# Side-chain changes in a nanobody against Thermus thermophilus CutA

The target was CutA, the divalent-cation tolerance protein of Thermus thermophilus. The site on it combined helical surface, a loop containing proline and tyrosine, and strands carrying aromatic and acidic side chains.

Target sequence: MEEVVLITVPSEEVARTIAKALVEERLAACVNIVPGLTSIYRWQGEVVEDQELLLLVKTTTHAFPKLKERVKALHPYTVPEIVALPIAEGNREYLDWLRENTG

Starting nanobody (VHH): EVQLVESGGGLVQAGGSLRLFCAASGFPVSLFIMAWLRQAPGKRREWVADIRADGTTDYADSVKDRFTISRDNAKNTVSLQMNSLKPEDTAIYFCARLKVRPGSSDPDARTNIDYWGQGTQVTVSS

Co-folded model of the target and the binder:
């Protein structure tokens, strides 16, 4: 099953390091790096605000366990955001390409 | 796999200098806060210095102006230059990788260390 994995990162350098590792190691077919993310969340009783980037990671259910561990090894946060969403529908040719380039 | 290997320790006379090295594998040192800690006999492990992802550094008051932490991204190493050594600097020195909590710029070195090495002994004779 094809998935989009959402990963929040603190800097462009972290974003590029993770994205390149995932694609080179075939844990993802493609990673989009989206700058300009404002994150507002509660941490230890306080509301905090950060400027971050969002990774849109195109991958498969089978690749996800190794993808998660690889991201955790490269991510500077103790509790990184790594959330998978199933792709319900898509352009068949694109989804075929995604599967061919993952695994 | 993440590994940290320290080297460069040894015996030195008071007033002397040593340079410690930490070779990292499995991750780029430039993305993390990297630190040196030390543990003297019979004492708790204490933070000595760190270098942050942006290259800024911080030092314990006891070593400020005598020790310099630096990083070589190409070799993926962290170094600690120790000058004007004193007998009280005698300790096992450890290289550590620290993570930060989301929304925090200040690591707690004792609670946010996810990897550290076996250490290298530094002995300063009087």
């Amino acid at each position: 099953m094809e998935e989009v994995v959402l990963i929040t990162v603190p800097s462009e350098e972290v974003a590029r390091t993770i994205a390149k590792a995932l694609v080179e190691e075939r844990l993802a077919a493609c990673v989009n790096i989206v700058p300009g993310l404002t994150s507002i969340y509660r941490w230890q009783g306080e509301v905090v605000e950060d400027q971050e980037l969002l990774l849109l990671v195109k991958t498969t259910t089978h690749a996800f366990p190794k993808l998660k561990e690889r991201v955790k090894a490269l991510h500077p946060y103790t509790v990184p955001e790594i959330v998978a969403l199933p792709i319900a529908e898509g352009n068949r040719e694109y989804l075929d390409w995604l599967r061919e380039n993952t695994g | 796999e993440v590994q940290l290997v320290e080297s460069g320790g040894g015996l030195v006379q008071a007033g002397g200098s040593l340079r410690l090295f930490c070779a990292a594998s499995g991750f780029p040192v430039s993305l993390f806060i990297m630190a040196w800690l030390r543990q003297a006999p019979g004492k708790r492990r204490e933070w000595v210095a760190d270098i942050r992802a942006d290259g800024t550094t911080d030092y314990a008051d006891s070593v400020k102006d005598r020790f310099t932490i630096s990083r070589d991204n190409a070799k993926n190493t962290v170094s600690l230059q120790m000058n004007s050594l004193k007998p009280e600097d005698t300790a096992i020195y450890f290289c550590a990788r620290l993570k930060v909590r989301p929304g925090s710029s200040d690591p707690d070195a004792r609670t946010n260390i996810d990897y550290w090495g076996q250490g290298t002994q530094v002995t300063v004779s009087s």

All structures and outcomes here were computed, and none was checked by experiment. Numbering is sequential along each chain and follows no antibody scheme.

In the starting model, the binder's CDR1 lay against target E13, V14, T17 and L74 to P76, while CDR3 followed target K72 to T78 and reached Y41, W43 and D50. Each trial changed the best binder so far, called the parent sequence.

## Trial 1: L31V

Binder L31, in CDR1, rested against target E13, V14 and T17. The L31V variant's predicted affinity for CutA decreased. It could not be placed reliably on the target, so the reason is a guess: valine may be too short to reach that helix well.

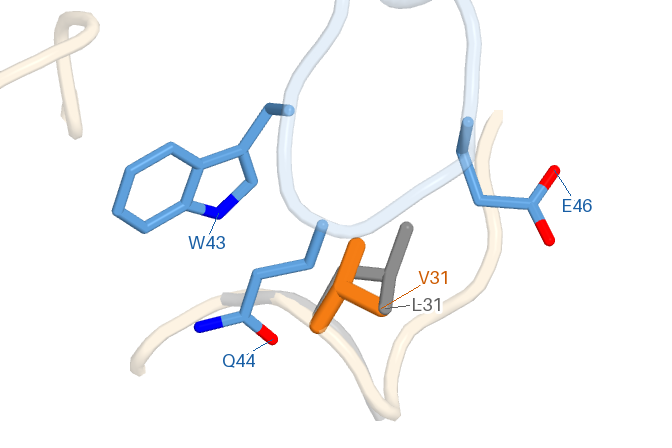
L31V with the old binder laid onto the new pose, showing the old side chain in gray, the new one in orange and target W43, Q44 and E46 in blue. In every panel, a dashed line is a polar contact in that particular model; the discussion ignores those that don't recur across predictions.

## Trial 2: L31S

The same leucine, lying on target E13, V14 and T17, became a small polar serine. The parent sequence was predicted to remain the better binder. No dependable pose emerged, but serine presumably offered too little nonpolar surface to cover the patch.

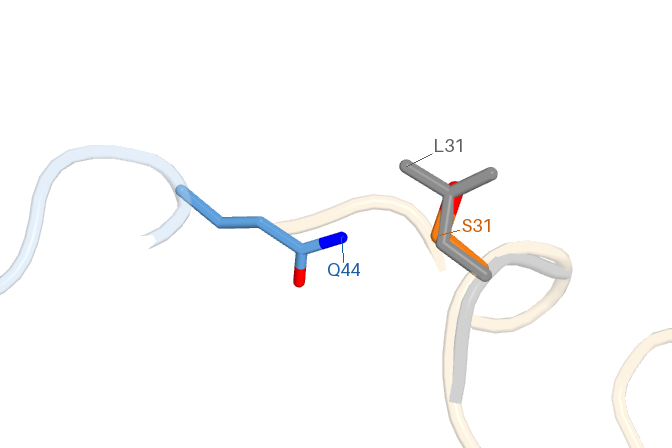
L31S with the old binder laid onto the new pose, near target Q44.

## Trial 3: P102R

Binder P102, in CDR3, sat among target Y41, W43 and Y77. With arginine there, modelled binding rose sharply, and this variant became the parent sequence.

R102 still lay against target Y41 and Y77, and it added a hydrogen bond to S39 and a salt bridge with E52. Arginine probably suited this spot because its long stem can run along aromatic rings while its charged tip reaches polar groups. Proline can provide only the nonpolar contact.

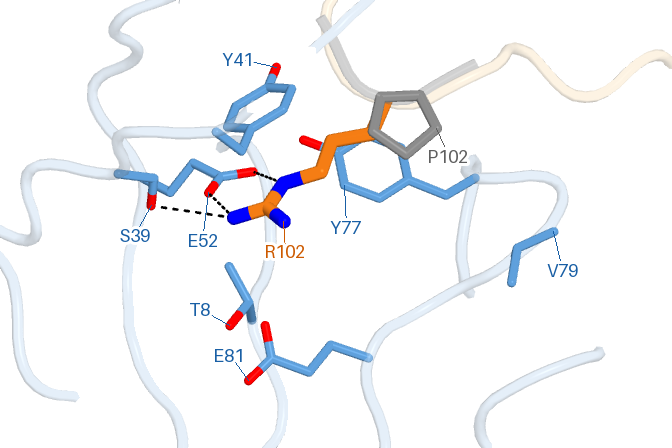
P102R among target S39, Y41, E52, Y77 and E81.

## Trial 4: F32L, R97E and V100F

Binder F32 covered target L74, H75 and P76, binder R97 hydrogen-bonded to the backbone of target A73, and binder V100 paired its backbone with target P76 and T78. Predicted recognition of CutA was far poorer in this variant.

The model gave no trustworthy arrangement. Glutamate cannot donate the hydrogen bond that arginine did, which may have mattered, but the three effects could not be separated.

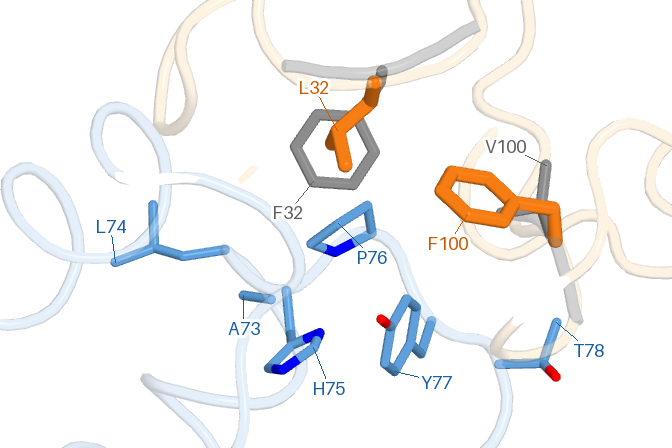
F32L and V100F beside the target stretch from A73 to T78.

## Trial 5: R101P, S104R and A109I

In the binder's CDR3, R101 only grazed target W43 and T78, S104 leaned on target W43, and A109 had no consistent partner. Computed affinity increased slightly, and all three changes were carried forward.

P101 and R104 both lay against target W43, while I109 still made no lasting contact. Proline may have stiffened the loop, and arginine often sits well on tryptophan, but no single change could be credited.

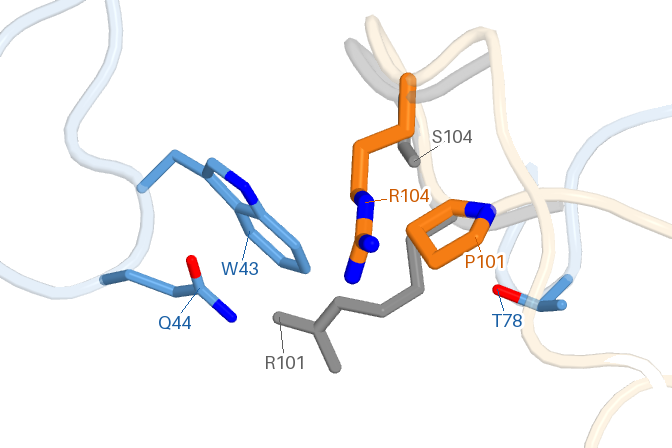
R101P and S104R near target W43, Q44 and T78.

## Trial 6: P101Y, R102H and G103F

Binder P101 touched target W43, and binder G103 brushed target Y41, D50 and Y77. Between them, R102 engaged target S39, Y41 and Y77 and now formed salt bridges with both E52 and E81. The parent sequence was predicted to be the better binder by a wide margin.

Y101 reached target W43, T78 and V79, and F103 met target Y41 and W43. H102 touched target Y77 and hydrogen-bonded to E52, but the salt bridges and the S39 bond were gone. The extra aromatic contact apparently could not make up for that loss.

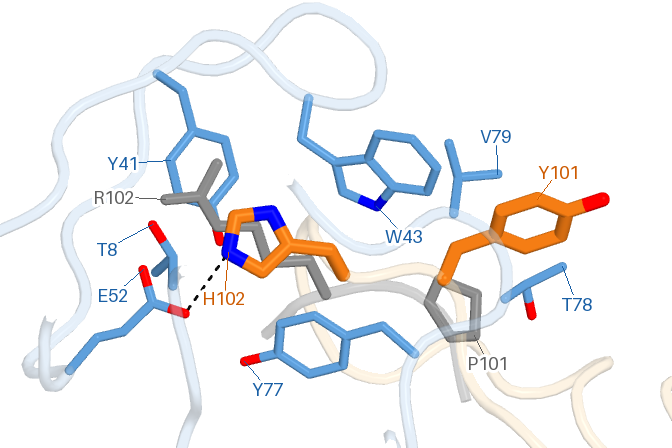
R102H and P101Y with target Y41, W43, E52, Y77, T78 and V79.

## Trial 7: V100I

Binder V100 held target P76 and T78 through backbone-to-backbone hydrogen bonds. With isoleucine there, expected binding stayed about level, and the parent sequence was retained. I100 made the same bonds, suggesting that the extra carbon had little to do.

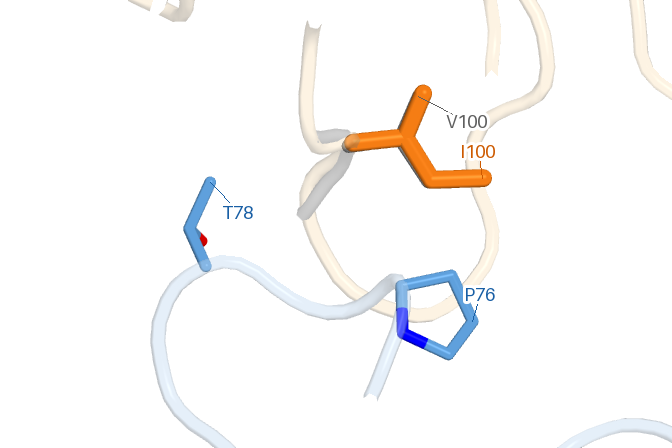
V100I beside target P76 and T78.

## Trial 8: P28H, R102V and R104Y

Binder P28, in CDR1, touched target T17. In CDR3, R102 bridged to target E52 and E81, and R104 lay on target W43. Modelled recognition was much poorer after these changes, and no convincing pose was found. Valine has neither the reach nor the charge of R102, a plausible cause, although the other changes may have contributed.

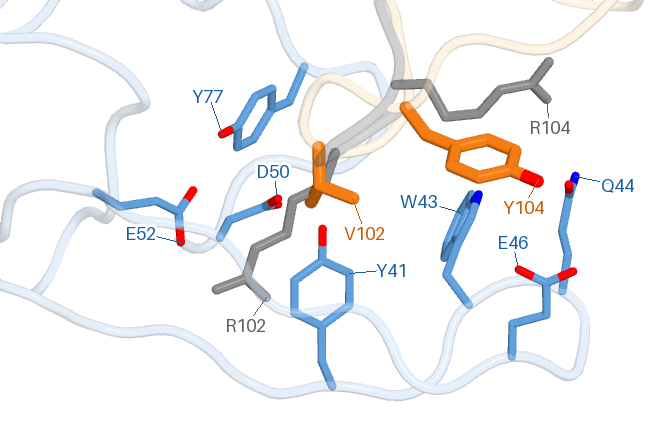
R102V and R104Y with target Y41, W43, E52 and Y77.

## Trial 9: F32I, P101L and G103N

Binder F32 spanned target L74 to P76, binder P101 met target W43, and binder G103 skimmed target Y41, D50 and Y77. The variant's predicted affinity decreased.

I32 kept only target P76, while L101 touched target W43 and T78, and N103 touched target P10 and Y77. Although unchanged, binder R102 lost its links to target S39 and E81. Reduced coverage at position 32, a displaced arginine, or both could account for the result.

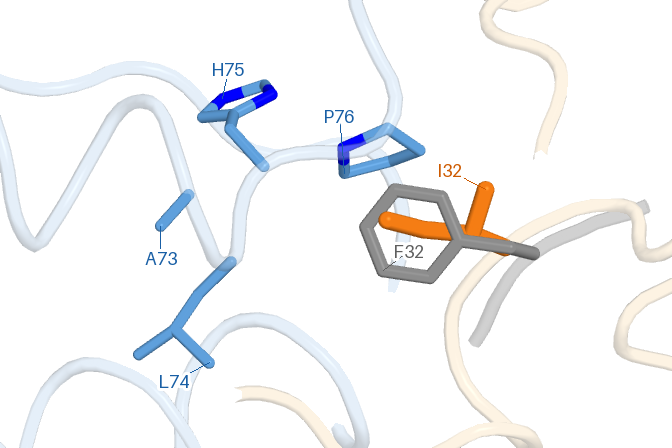
F32I beside target A73, L74, H75 and P76.

## Trial 10: L31A, F32Y and R102M

Binder L31 and F32 covered the target patches around V14 and H75, and binder R102 paired with target E52 and E81. The parent sequence was expected to bind far better than this variant, whose placement was uncertain. Alanine shortened position 31 and methionine removed the charge at 102, both likely costs. The tyrosine could not be judged separately.

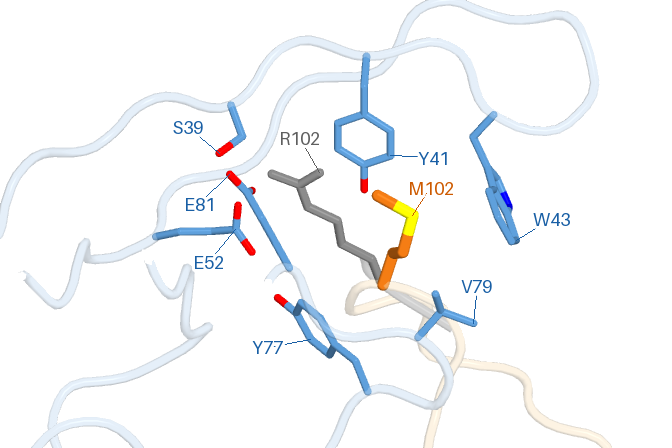
R102M among target S39, Y41, E52, Y77 and E81.

## Trial 11: R97L, V100N and R104I

Binder R97 bonded to the backbone of target A73, binder V100 to that of target P76 and T78, and binder R104 rested on target W43. Computed binding dropped steeply, leaving no reliable pose to inspect. Removing two arginines may have cost both a hydrogen bond and some attraction to this acidic target.

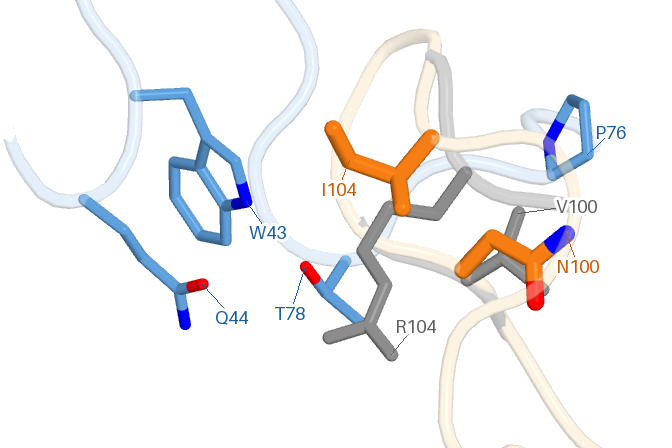
V100N and R104I near target W43, Q44, P76 and T78.

## Trial 12: V100N, P101L and G103V

In the binder, V100 paired with target P76 and T78, P101 touched target W43, and G103 lay lightly against target Y41, D50 and Y77. Predicted recognition was far poorer in the variant.

N100 and L101 preserved the old contacts, V103 pressed against target D50, E52 and Y77, and binder R104 gained a salt bridge with target D50. However, binder R102 lost target S39, Y77 and E81. Valine may have crowded the arginine, as asparagine perhaps did in trial 9, though position 103 was never changed alone.

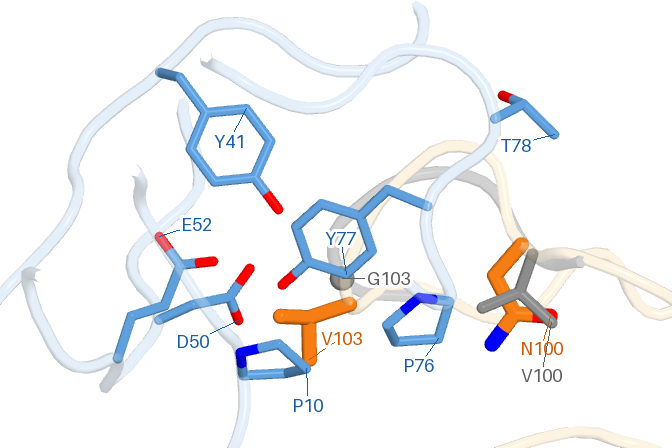
G103V and V100N with target D50, E52, P76, Y77 and T78.

## Trial 13: V100A

Binder V100, backbone-bonded to target P76 and T78, was trimmed to alanine. The variant was predicted to roughly match the parent sequence, which stayed in place.

Both bonds survived. Binder G103 gained backbone hydrogen bonds to target Y41 and D50, while binder R102 lost its bridge to target E81. Together with V100I, this suggested that position 100 worked mainly through its backbone.

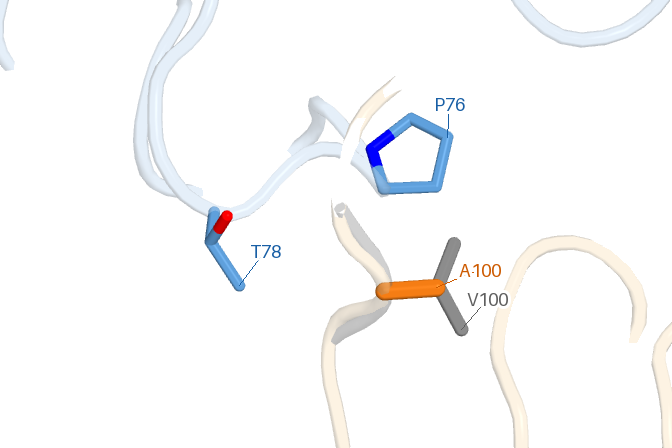
V100A beside target P76 and T78.

## Trial 14: F32V, R97Y and R104Y

Binder F32 lay across target L74 to P76, binder R97 bonded to target A73, and binder R104 contacted target W43. Modelled binding fell heavily, and the complex was too uncertain to read contacts from. Losing the ring at 32 or either arginine could have been responsible.

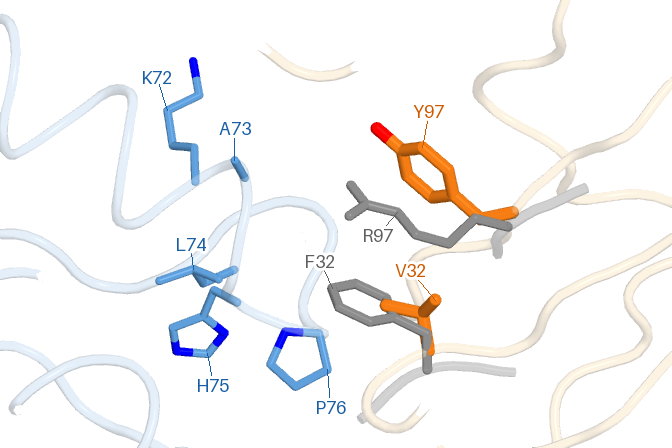
F32V and R97Y along target K72 to P76.

## Trial 15: R102P

Binder R102, which engaged target S39, Y41, E52, Y77 and E81, reverted to proline. Computed recognition of CutA was poorer.

P102 touched target Y41 and W43 and made a backbone hydrogen bond to W43. Elsewhere, binder E1 formed a salt bridge with target R70 but approached the like charge of target E25. The decline mirrored trial 3 and pointed again to the arginine's polar contacts.

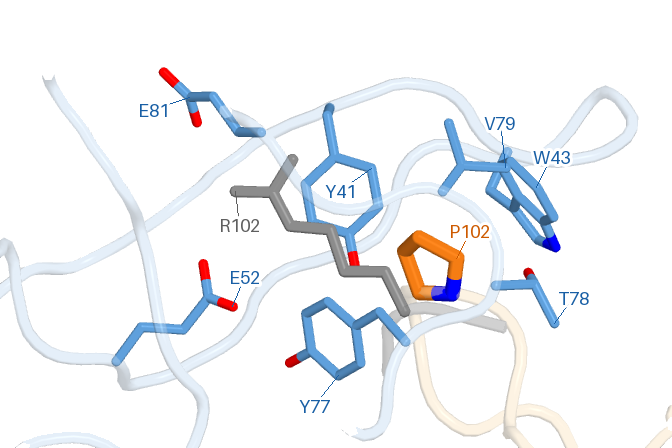
R102P among target Y41, W43, E52, Y77 and E81.

## Trial 16: R102S

The same arginine, lying along target Y41 and Y77 and bonded to S39, E52 and E81, became serine. The variant's expected affinity decreased.

S102 retained only target Y77, and small gains by binder V100 and G103 did not compensate. Polarity alone seemed insufficient without length and positive charge.

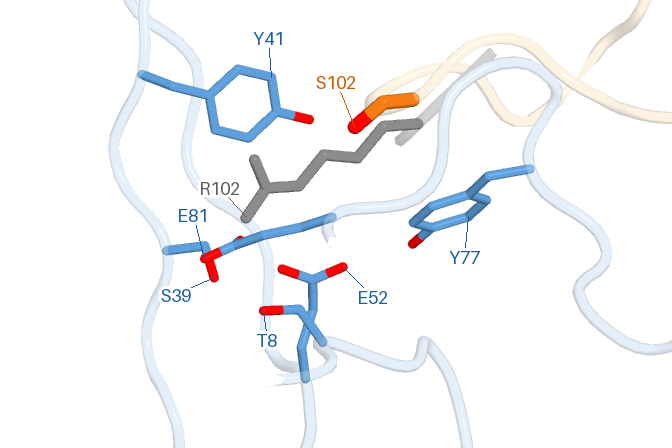
R102S among target S39, Y41, E52, Y77 and E81.

## Trial 17: L31I

Binder L31, still against target E13, V14 and T17, was exchanged for its isomer. The variant was predicted to slightly outperform the parent sequence, and the change was kept.

I31 touched the same residues, so the contacts did not explain the gain. Since valine and serine both fared worse, the patch seemed to prefer a nonpolar side chain of about leucine's size.

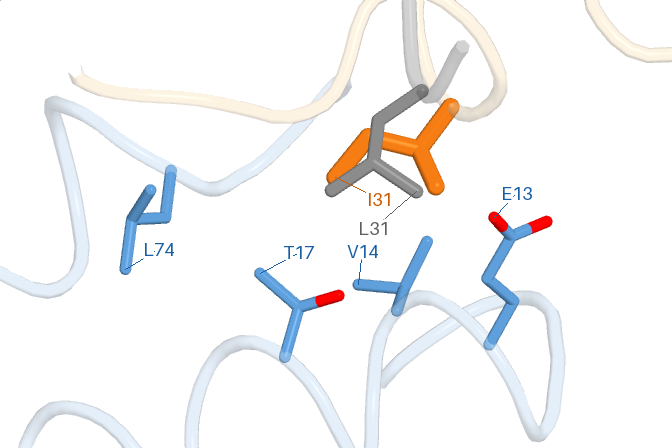
L31I with target E13, V14, T17 and L74.

## The resulting design and what CutA wants from a binder

The best design came from trial 17 and carried L31I, R101P, P102R, S104R and A109I. It was predicted to bind far better than the starting nanobody, with moderate confidence in the modelled interface.

Final sequence: EVQLVESGGGLVQAGGSLRLFCAASGFPVSIFIMAWLRQAPGKRREWVADIRADGTTDYADSVKDRFTISRDNAKNTVSLQMNSLKPEDTAIYFCARLKVPRGRSDPDIRTNIDYWGQGTQVTVSS

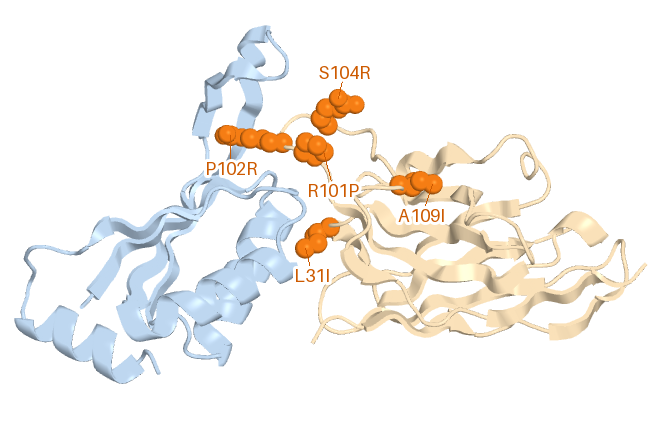
The whole final complex, with the target in pale blue, the binder in pale orange and side chains that differ from the start as orange spheres.

Above all, the predictions favored arginine at binder position 102, lying along target Y41 and Y77 and reaching S39 and E52. At binder position 31 they favored isoleucine, or nearly as well leucine, against target E13, V14 and T17. Binder position 100 supplied backbone bonds to target P76 and T78 and accepted alanine, valine or isoleucine.

On the weaker evidence of combined changes, they favored keeping binder F32 on target L74 to P76, binder R97 at the backbone of target A73, and binder P101 and R104 on target W43. Binder S30 and K99 also made hydrogen bonds but were never varied. The predictions argued against shrinking position 31, replacing R102 and, more tentatively, putting a side chain on G103, where added contacts came with a disturbed arginine next door.